# Designing a minibinder against a plant O-methyltransferase domain

The target is an O-methyltransferase domain-containing protein from Mesangiospermae.

Target sequence: MSNHTKLIMKRILQIYKGFEGLKVLVDVGGGIGVTLSIITSKYPHIKGINYDLPHALANAPSYPGVEHVGGDMFESVHKGDAIFMKWILHDRSDEHCLKLLTNCFEALPDNEKVIIVESILHMAPKNTVSTNIPFEQDLLMLAQNPGGKERTQKEYETLAIKSGFFGCMVICSVYNSWVMEFPKTAHP

Starting binder sequence: MEEEEERKRERKRKKRKKLQKERRKAIDEVEEEAKKNGLSEEEVDEMISAVIAKYNALFIEIDQ

A model of the two together, with the target as the first chain:
Amino acid sequence: MSNHTKLIMKRILQIYKGFEGLKVLVDVGGGIGVTLSIITSKYPHIKGINYDLPHALANAPSYPGVEHVGGDMFESVHKGDAIFMKWILHDRSDEHCLKLLTNCFEALPDNEKVIIVESILHMAPKNTVSTNIPFEQDLLMLAQNPGGKERTQKEYETLAIKSGFFGCMVICSVYNSWVMEFPKTAHP
Amino acid sequence: MEEEEERKRERKRKKRKKLQKERRKAIDEVEEEAKKNGLSEEEVDEMISAVIAKYNALFIEIDQ
Repeated sequence: MSNHTKLIMKRILQIYKGFEGLKVLVDVGGGIGVTLSIITSKYPHIKGINYDLPHALANAPSYPGVEHVGGDMFESVHKGDAIFMKWILHDRSDEHCLKLLTNCFEALPDNEKVIIVESILHMAPKNTVSTNIPFEQDLLMLAQNPGGKERTQKEYETLAIKSGFFGCMVICSVYNSWVMEFPKTAHP
Repeated sequence: MEEEEERKRERKRKKRKKLQKERRKAIDEVEEEAKKNGLSEEEVDEMISAVIAKYNALFIEIDQ
């Protein structure tokens, strides 16, 4: 679990540049805060808000630049300059996703965005995965493609639109996943 | 001067909220019609894309 998160987040930070300008970043469903600890280590200017259920935070370690905040993402989301969600939307119903994303929309300033990491049905990642990773890790990453509740790019766009966002932008691939952005306005 | 700028921002915010609600309703109506009539994914995607295009043009006008 923790090694998988570290592998994916280190690769995201090599490719995706959308964290650099942020002052406050909220990780919704961040668990014990490993994702944010990796982000704030690279970008010490970012204040990370690790937002999850109180019981998920009960034994969360203290990380520099990270504040653990308890709450229910289906009732509200903590305010921030951007919201990050990695593997939160998969395996959840459209109804739950819309409730969560609507809460995210309300928590963000007008020109900001949600950053989403998910697999996209029928969209193969770029072939860069196999060249820089040991063979067993390549197979593990490929085999962890979420089953059953995967969504197409159009389905993610529809969730974004129905939640109030302007649209869905597919930014880059990371192993079996894609980084998407849901901006609130046309001119982010 | 700052008060007038703030009033302009609030008017834009209210217009966006109204359009967002209208857009959501339009998409819900497409999805309801799709279930009722058994429309294909391609047909639904085209109808939803038309709704998105209509409202995106309106959002761009608000931000100008």

Every structure and outcome here is a computed prediction, not an experimental measurement.

## Helix 1 and the target's G164 loop

Design 1. True or false: would the binder change Q20N boost affinity for the target?

Prediction: True, modelled affinity goes up. In helix 1, Q20 rests against target F105 and G164. The shorter asparagine leaves F105 but stays against G164 and hydrogen-bonds to its backbone. Binder R23 shifts a backbone hydrogen bond from target G164 to F166, and binder D63 gains one to target A186. The shorter amide may suit this loop's backbone better. Q20N is carried forward.

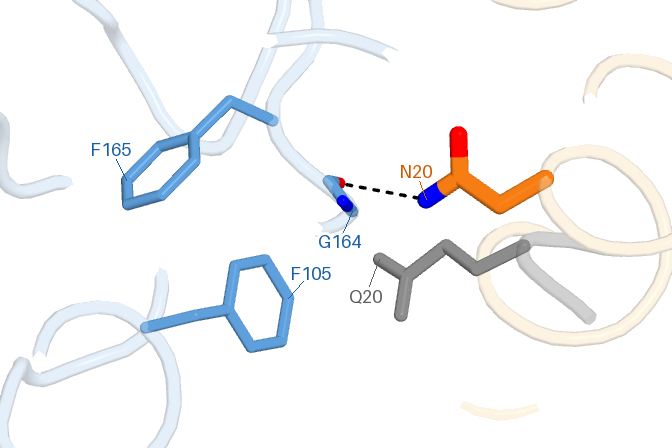
Q20N beside target F105, G164 and F165, with the old side chain gray, the new one orange and target residues blue. Here and below, any dashes link polar atoms that lie close in one sampled model; the text goes by what most predictions agree on, which may be fewer bonds.

## Along the two helices

Design 2. Is a colleague right that the binder with D45V and F59Y binds more poorly than the running best?

Prediction: Yes, it is expected to bind far more poorly. In helix 2, D45 grazes target K154 and F59 lies against target F166. The variant cannot be placed reliably on the target, so its contacts are unknown and neither change can be singled out.

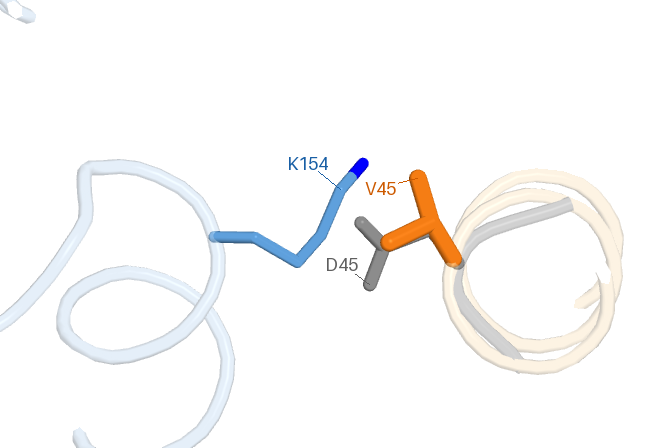
D45V near target K154, with the variant laid onto the earlier design's pose.

Design 3. How is binding affected by I52R in the binder?

Prediction: Negatively, with a large computed loss. I52, in helix 2, sits against target E157 and I161. Arginine might seem a good partner for E157, yet no dependable bound arrangement emerges. A long, charged side chain probably cannot replace isoleucine's compact nonpolar contact with I161.

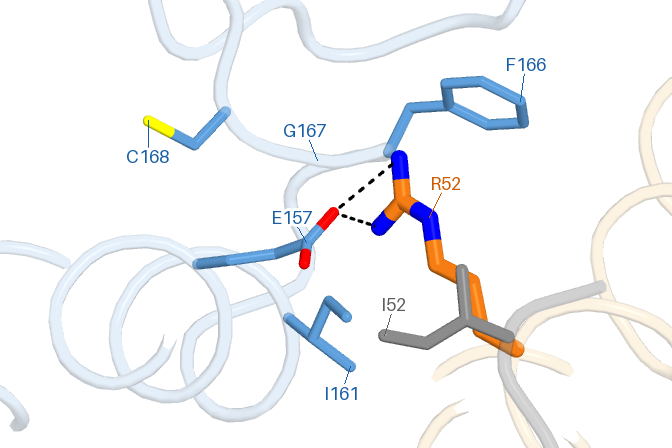
I52R among target E157, I161 and F166.

Design 4. What do the binder changes R24M and I27M mean for target engagement?

Prediction: Probably no change in modelled engagement. In helix 1, M24 keeps the arginine's contact with target K162 and adds target I161, while M27 touches I161 as isoleucine does. Binder E31 loses its salt bridge to K162, so gain and loss may cancel. Neither change is kept.

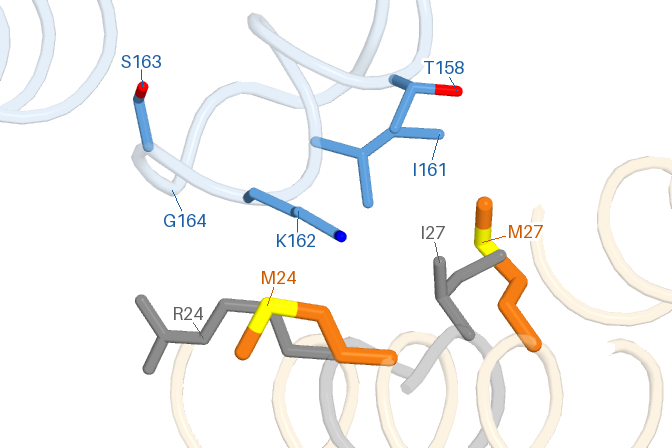
R24M and I27M near target T158, I161 and K162.

## Facing the target's C-terminal tail

Design 5. Does the binder with R16V and F59D bind less well than the running best?

Prediction: Yes, it is predicted to bind much less well. R16 in helix 1 leans on target T185, and F59 on target F166. The variant has no trustworthy placement. Putting a carboxylate against an aromatic ring is plausibly costly, but R16V could also contribute.

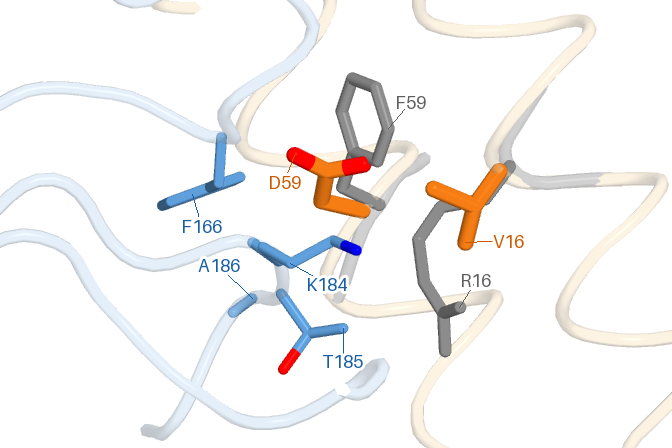
R16V and F59D near target F166, K184, T185 and A186, with the variant overlaid on the earlier design's pose.

Design 6. Would K35R and D63E tighten or loosen the binder's grip?

Prediction: Tighten it, in the model. Position 35 in helix 1 has no steady target contact with either side chain. At the end of helix 2, D63 touches target T185 and A186 and hydrogen-bonds to the A186 backbone, whereas E63 keeps only the T185 contact. These contacts do not explain the gain. Both changes are carried forward.

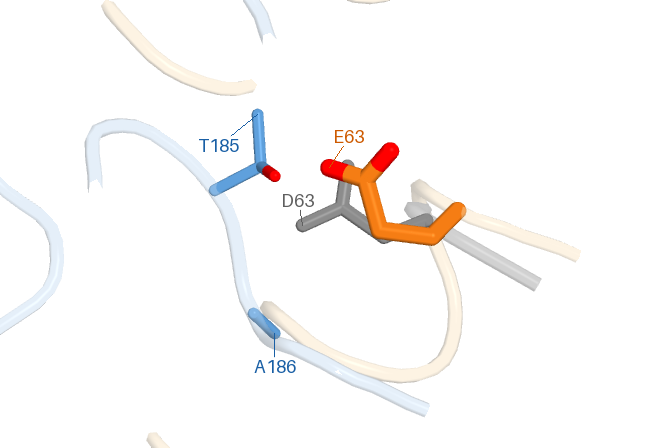
D63E beside target T185 and A186.

## Helix 1 and the target's D110 loop

Design 7. True or false: would R13E with R23G boost the binder's affinity?

Prediction: False; computed affinity falls steeply. Binder R13 forms a salt bridge with target D110, while R23 lies against target I161 and hydrogen-bonds to the backbone of target F165 and F166. The variant finds no convincing position. Glutamate could repel D110, and glycine removes the bonding side chain and may destabilize the helix, so either could be responsible.

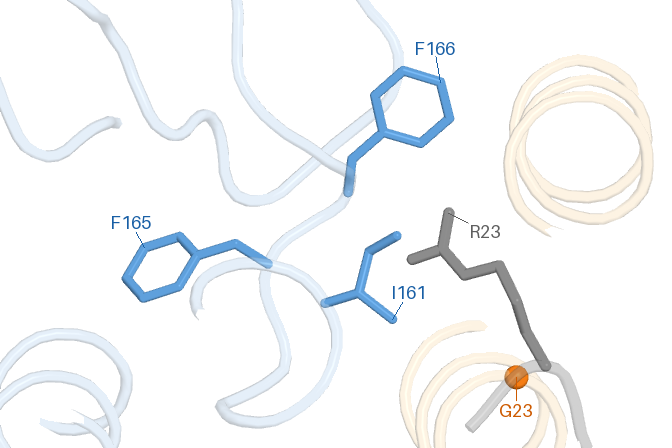
R23G near target I161, F165 and F166, with the variant laid onto the earlier design's pose.

Design 8. A colleague thinks the binder's R13Y variant binds more poorly than the running best. Is that so?

Prediction: Yes, far more poorly in the model. Tyrosine cannot reproduce the salt bridge to target D110, and the binder's placement becomes uncertain. Because this change stands alone, it suggests that the charge pair is an important anchor.

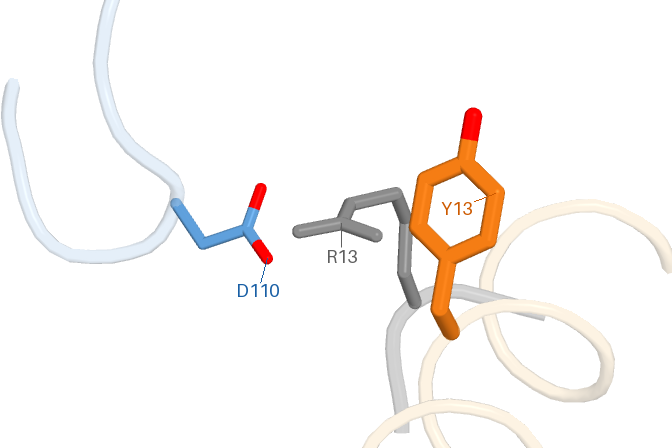
R13Y beside target D110.

## Helix 2, from target F166 to K154

Design 9. How is binding affected by R9Q and F59L in the binder?

Prediction: Positively; predicted binding strengthens. Position 9 in helix 1 makes no lasting target contact before or after. L59 keeps the contact with target F166, so an aromatic ring appears unnecessary here. Binder N56 gains a hydrogen bond to the F166 backbone, binder R23 trades its bond there for one to the backbone of target I161, and binder I27 reaches target K162. Leucine may let its neighbors settle differently, though its effect is not separated from that of R9Q. Both are carried forward.

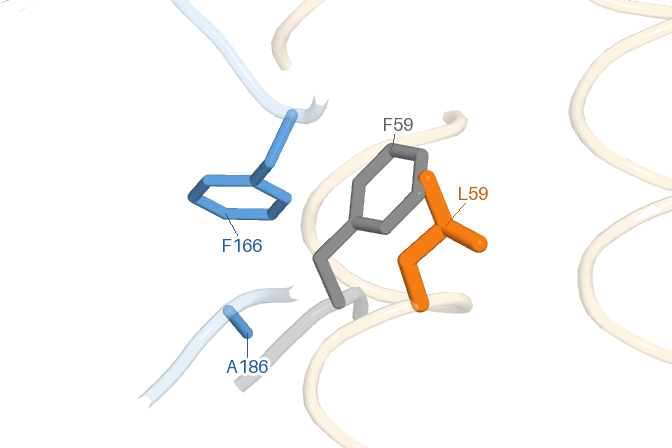
F59L beside target F166 and A186.

Design 10. What consequence do the binder changes I48Y and N56L have for target engagement?

Prediction: Probably much weaker engagement, as computed. I48 only brushes target T158, whereas Y48 meets target K154 and hydrogen-bonds to target E157. L56 still touches target F166 but loses the hydrogen bond to its backbone. Binder D45 gains a salt bridge to K154, while binder S49 loses its hydrogen bond there, and binder R23 and I27 lose interactions with target I161. The new contacts apparently fail to make up for those lost, and either change could be the cause.

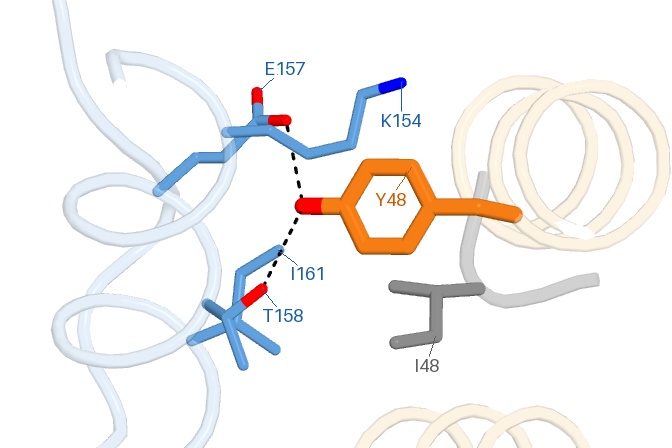
I48Y among target K154, E157, T158 and I161.

## Around target K162

Design 11. Does the binder's R24E variant bind less well than the running best?

Prediction: Yes, it is expected to bind far less well. R24 lies against target K162 and hydrogen-bonds to its backbone despite their like charges. E24 still touches K162 but loses that bond and forms no salt bridge. Binder N20 also stops resting against target G164, and binder I27 leaves K162. An opposite charge seems to offer little when no pair forms and neighboring contacts slip.

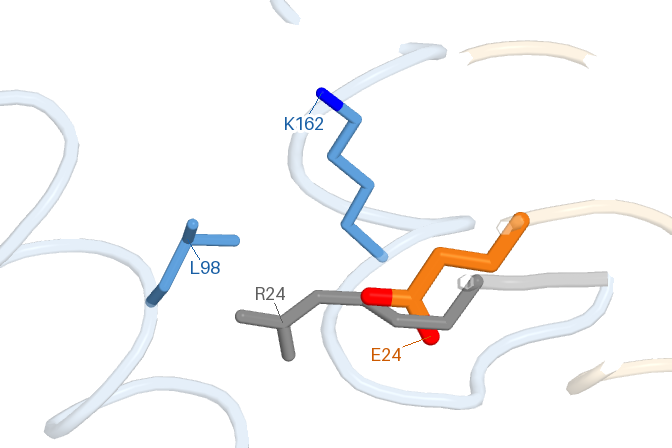
R24E with target L98 and K162.

Design 12. Would R24V and A57P tighten or loosen the binder's hold on the target?

Prediction: Tighten it, according to the model. V24 also gives up the backbone bond to target K162, but it sits against both I161 and K162 and removes the like-charge pairing. Binder N20 moves its backbone hydrogen bond from target G164 to I161, and binder R23 moves one from I161 to target F166. Given the methionine and glutamate results, a compact nonpolar side chain may suit position 24, although no design isolates valine. Position 57 in helix 2 has no steady target contact either way, but proline could reshape that helix. Both changes are carried forward.

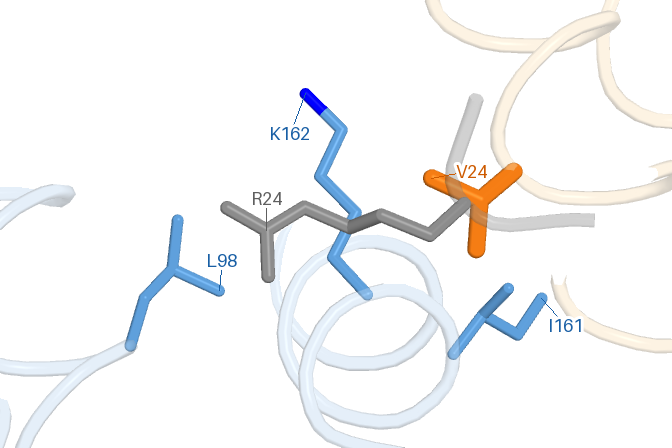
R24V with target L98, I161 and K162.

## The periphery and the target's I161–F165 stretch

Design 13. True or false: would A34G with E43R raise the binder's affinity?

Prediction: False; predicted affinity stays about level. Position 34 in helix 1 and position 43 in helix 2 make no persistent target contact in either design, which probably explains the tolerance. The running best is unchanged.

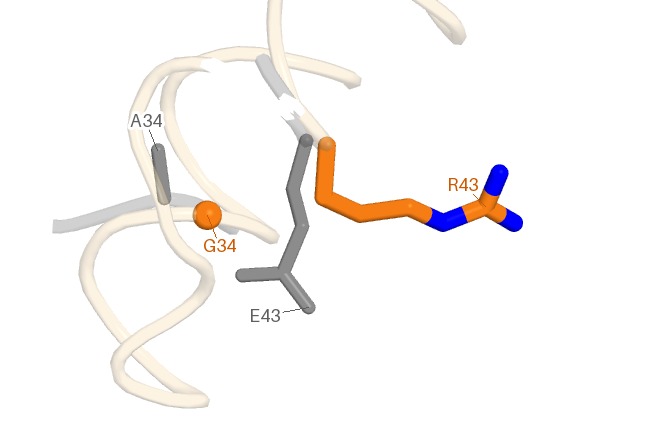
A34G and E43R, with no target residue close enough to be drawn.

Design 14. Is a colleague right that the binder with N20W and I48D binds more poorly than the running best?

Prediction: Yes, modelled binding is far poorer. Binder N20 hydrogen-bonds to the backbone of target I161, and binder I48 now lies against target K154. The variant yields no reliable complex. Tryptophan may be too bulky, and aspartate gives up nonpolar surface, but their effects cannot be separated.

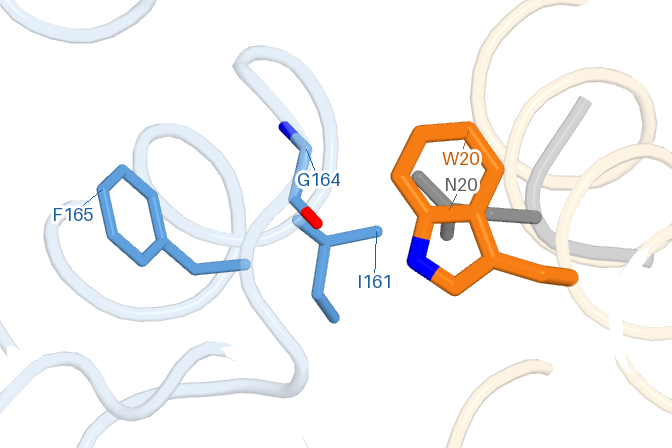
N20W near target I161, G164 and F165.

Design 15. How is binding affected by the binder change N20I?

Prediction: Negatively; expected binding drops sharply. Isoleucine loses the hydrogen bond to the backbone of target I161 and only skims target G164. Binder I27 also leaves I161. New hydrogen bonds from binder R16 and E63 to the backbone of target K184 and A186, respectively, do not compensate. Together with the glutamine and tryptophan results, this suggests that position 20 needs a short side chain that can hydrogen-bond.

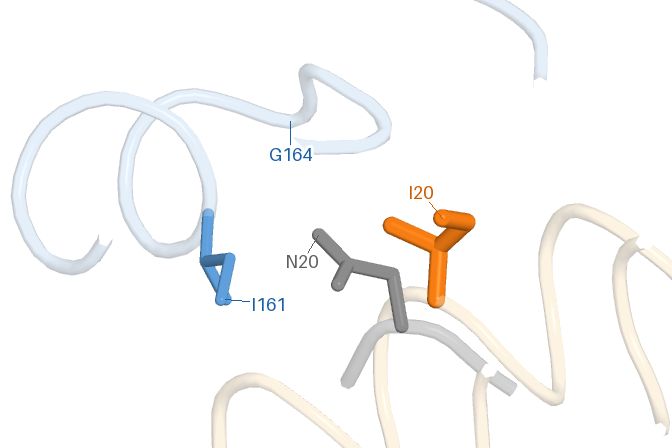
N20I near target I161 and G164.

Design 16. What follows for target engagement from K36R and E42A in the binder?

Prediction: Probably no change in computed engagement. Neither position 36 in helix 1 nor position 42 in helix 2 holds a steady target contact, before or after, so there is likely little to gain or lose. Neither change is kept.

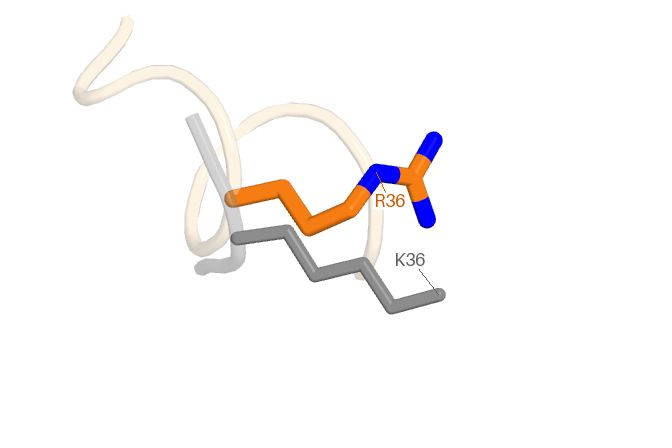
K36R, with no target residue near enough to be drawn.

## The whole interface

The overall best is design 12, which carries R9Q, Q20N, R24V, K35R, A57P, F59L and D63E. It is predicted to bind far better than the starting binder, and its interface is modelled with confidence.

Final binder sequence: MEEEEERKQERKRKKRKKLNKERVKAIDEVEEEARKNGLSEEEVDEMISAVIAKYNPLLIEIEQ

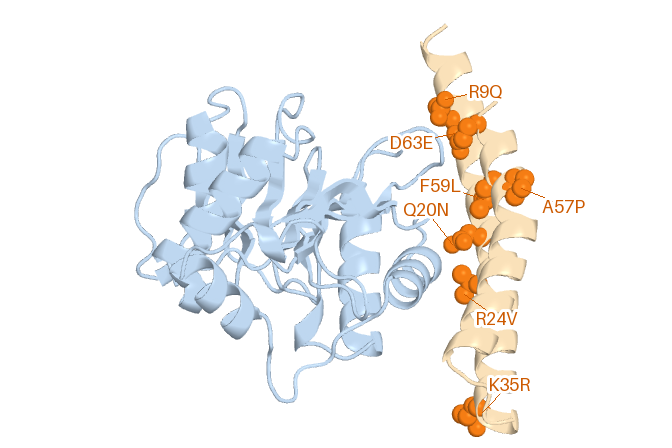
The final complex, with the target pale blue, the binder pale orange and side chains that differ from the start as orange spheres.

On the binder's first helix, the predictions favor R13 for a salt bridge to target D110, and a short amide at position 20 to bond with the target backbone. Single changes support both. Binder R23 bonds to the backbone of target F165 and F166, nonpolar V24 and I27 cover target I161, and acidic D28 and E31 pair with target K162, although D28 and E31 are never varied.

On the second helix, they favor nonpolar side chains: I48 against target K154, I52 against target E157 and I161, and L59 and I60 against target F166. Among the binder's polar residues, S49 hydrogen-bonds to target K154, N56 lies against target F166, and E63 joins helix 1's R16 at the target's tail.

The predictions argue against removing the charge at binder position 13, making position 20 hydrophobic, or introducing E24 or R52 merely because an opposite charge lies nearby on the target. Glycine at binder position 23, leucine at 56, and tyrosine or aspartate at 48 or 59 also look unfavorable, though each appears only alongside another change.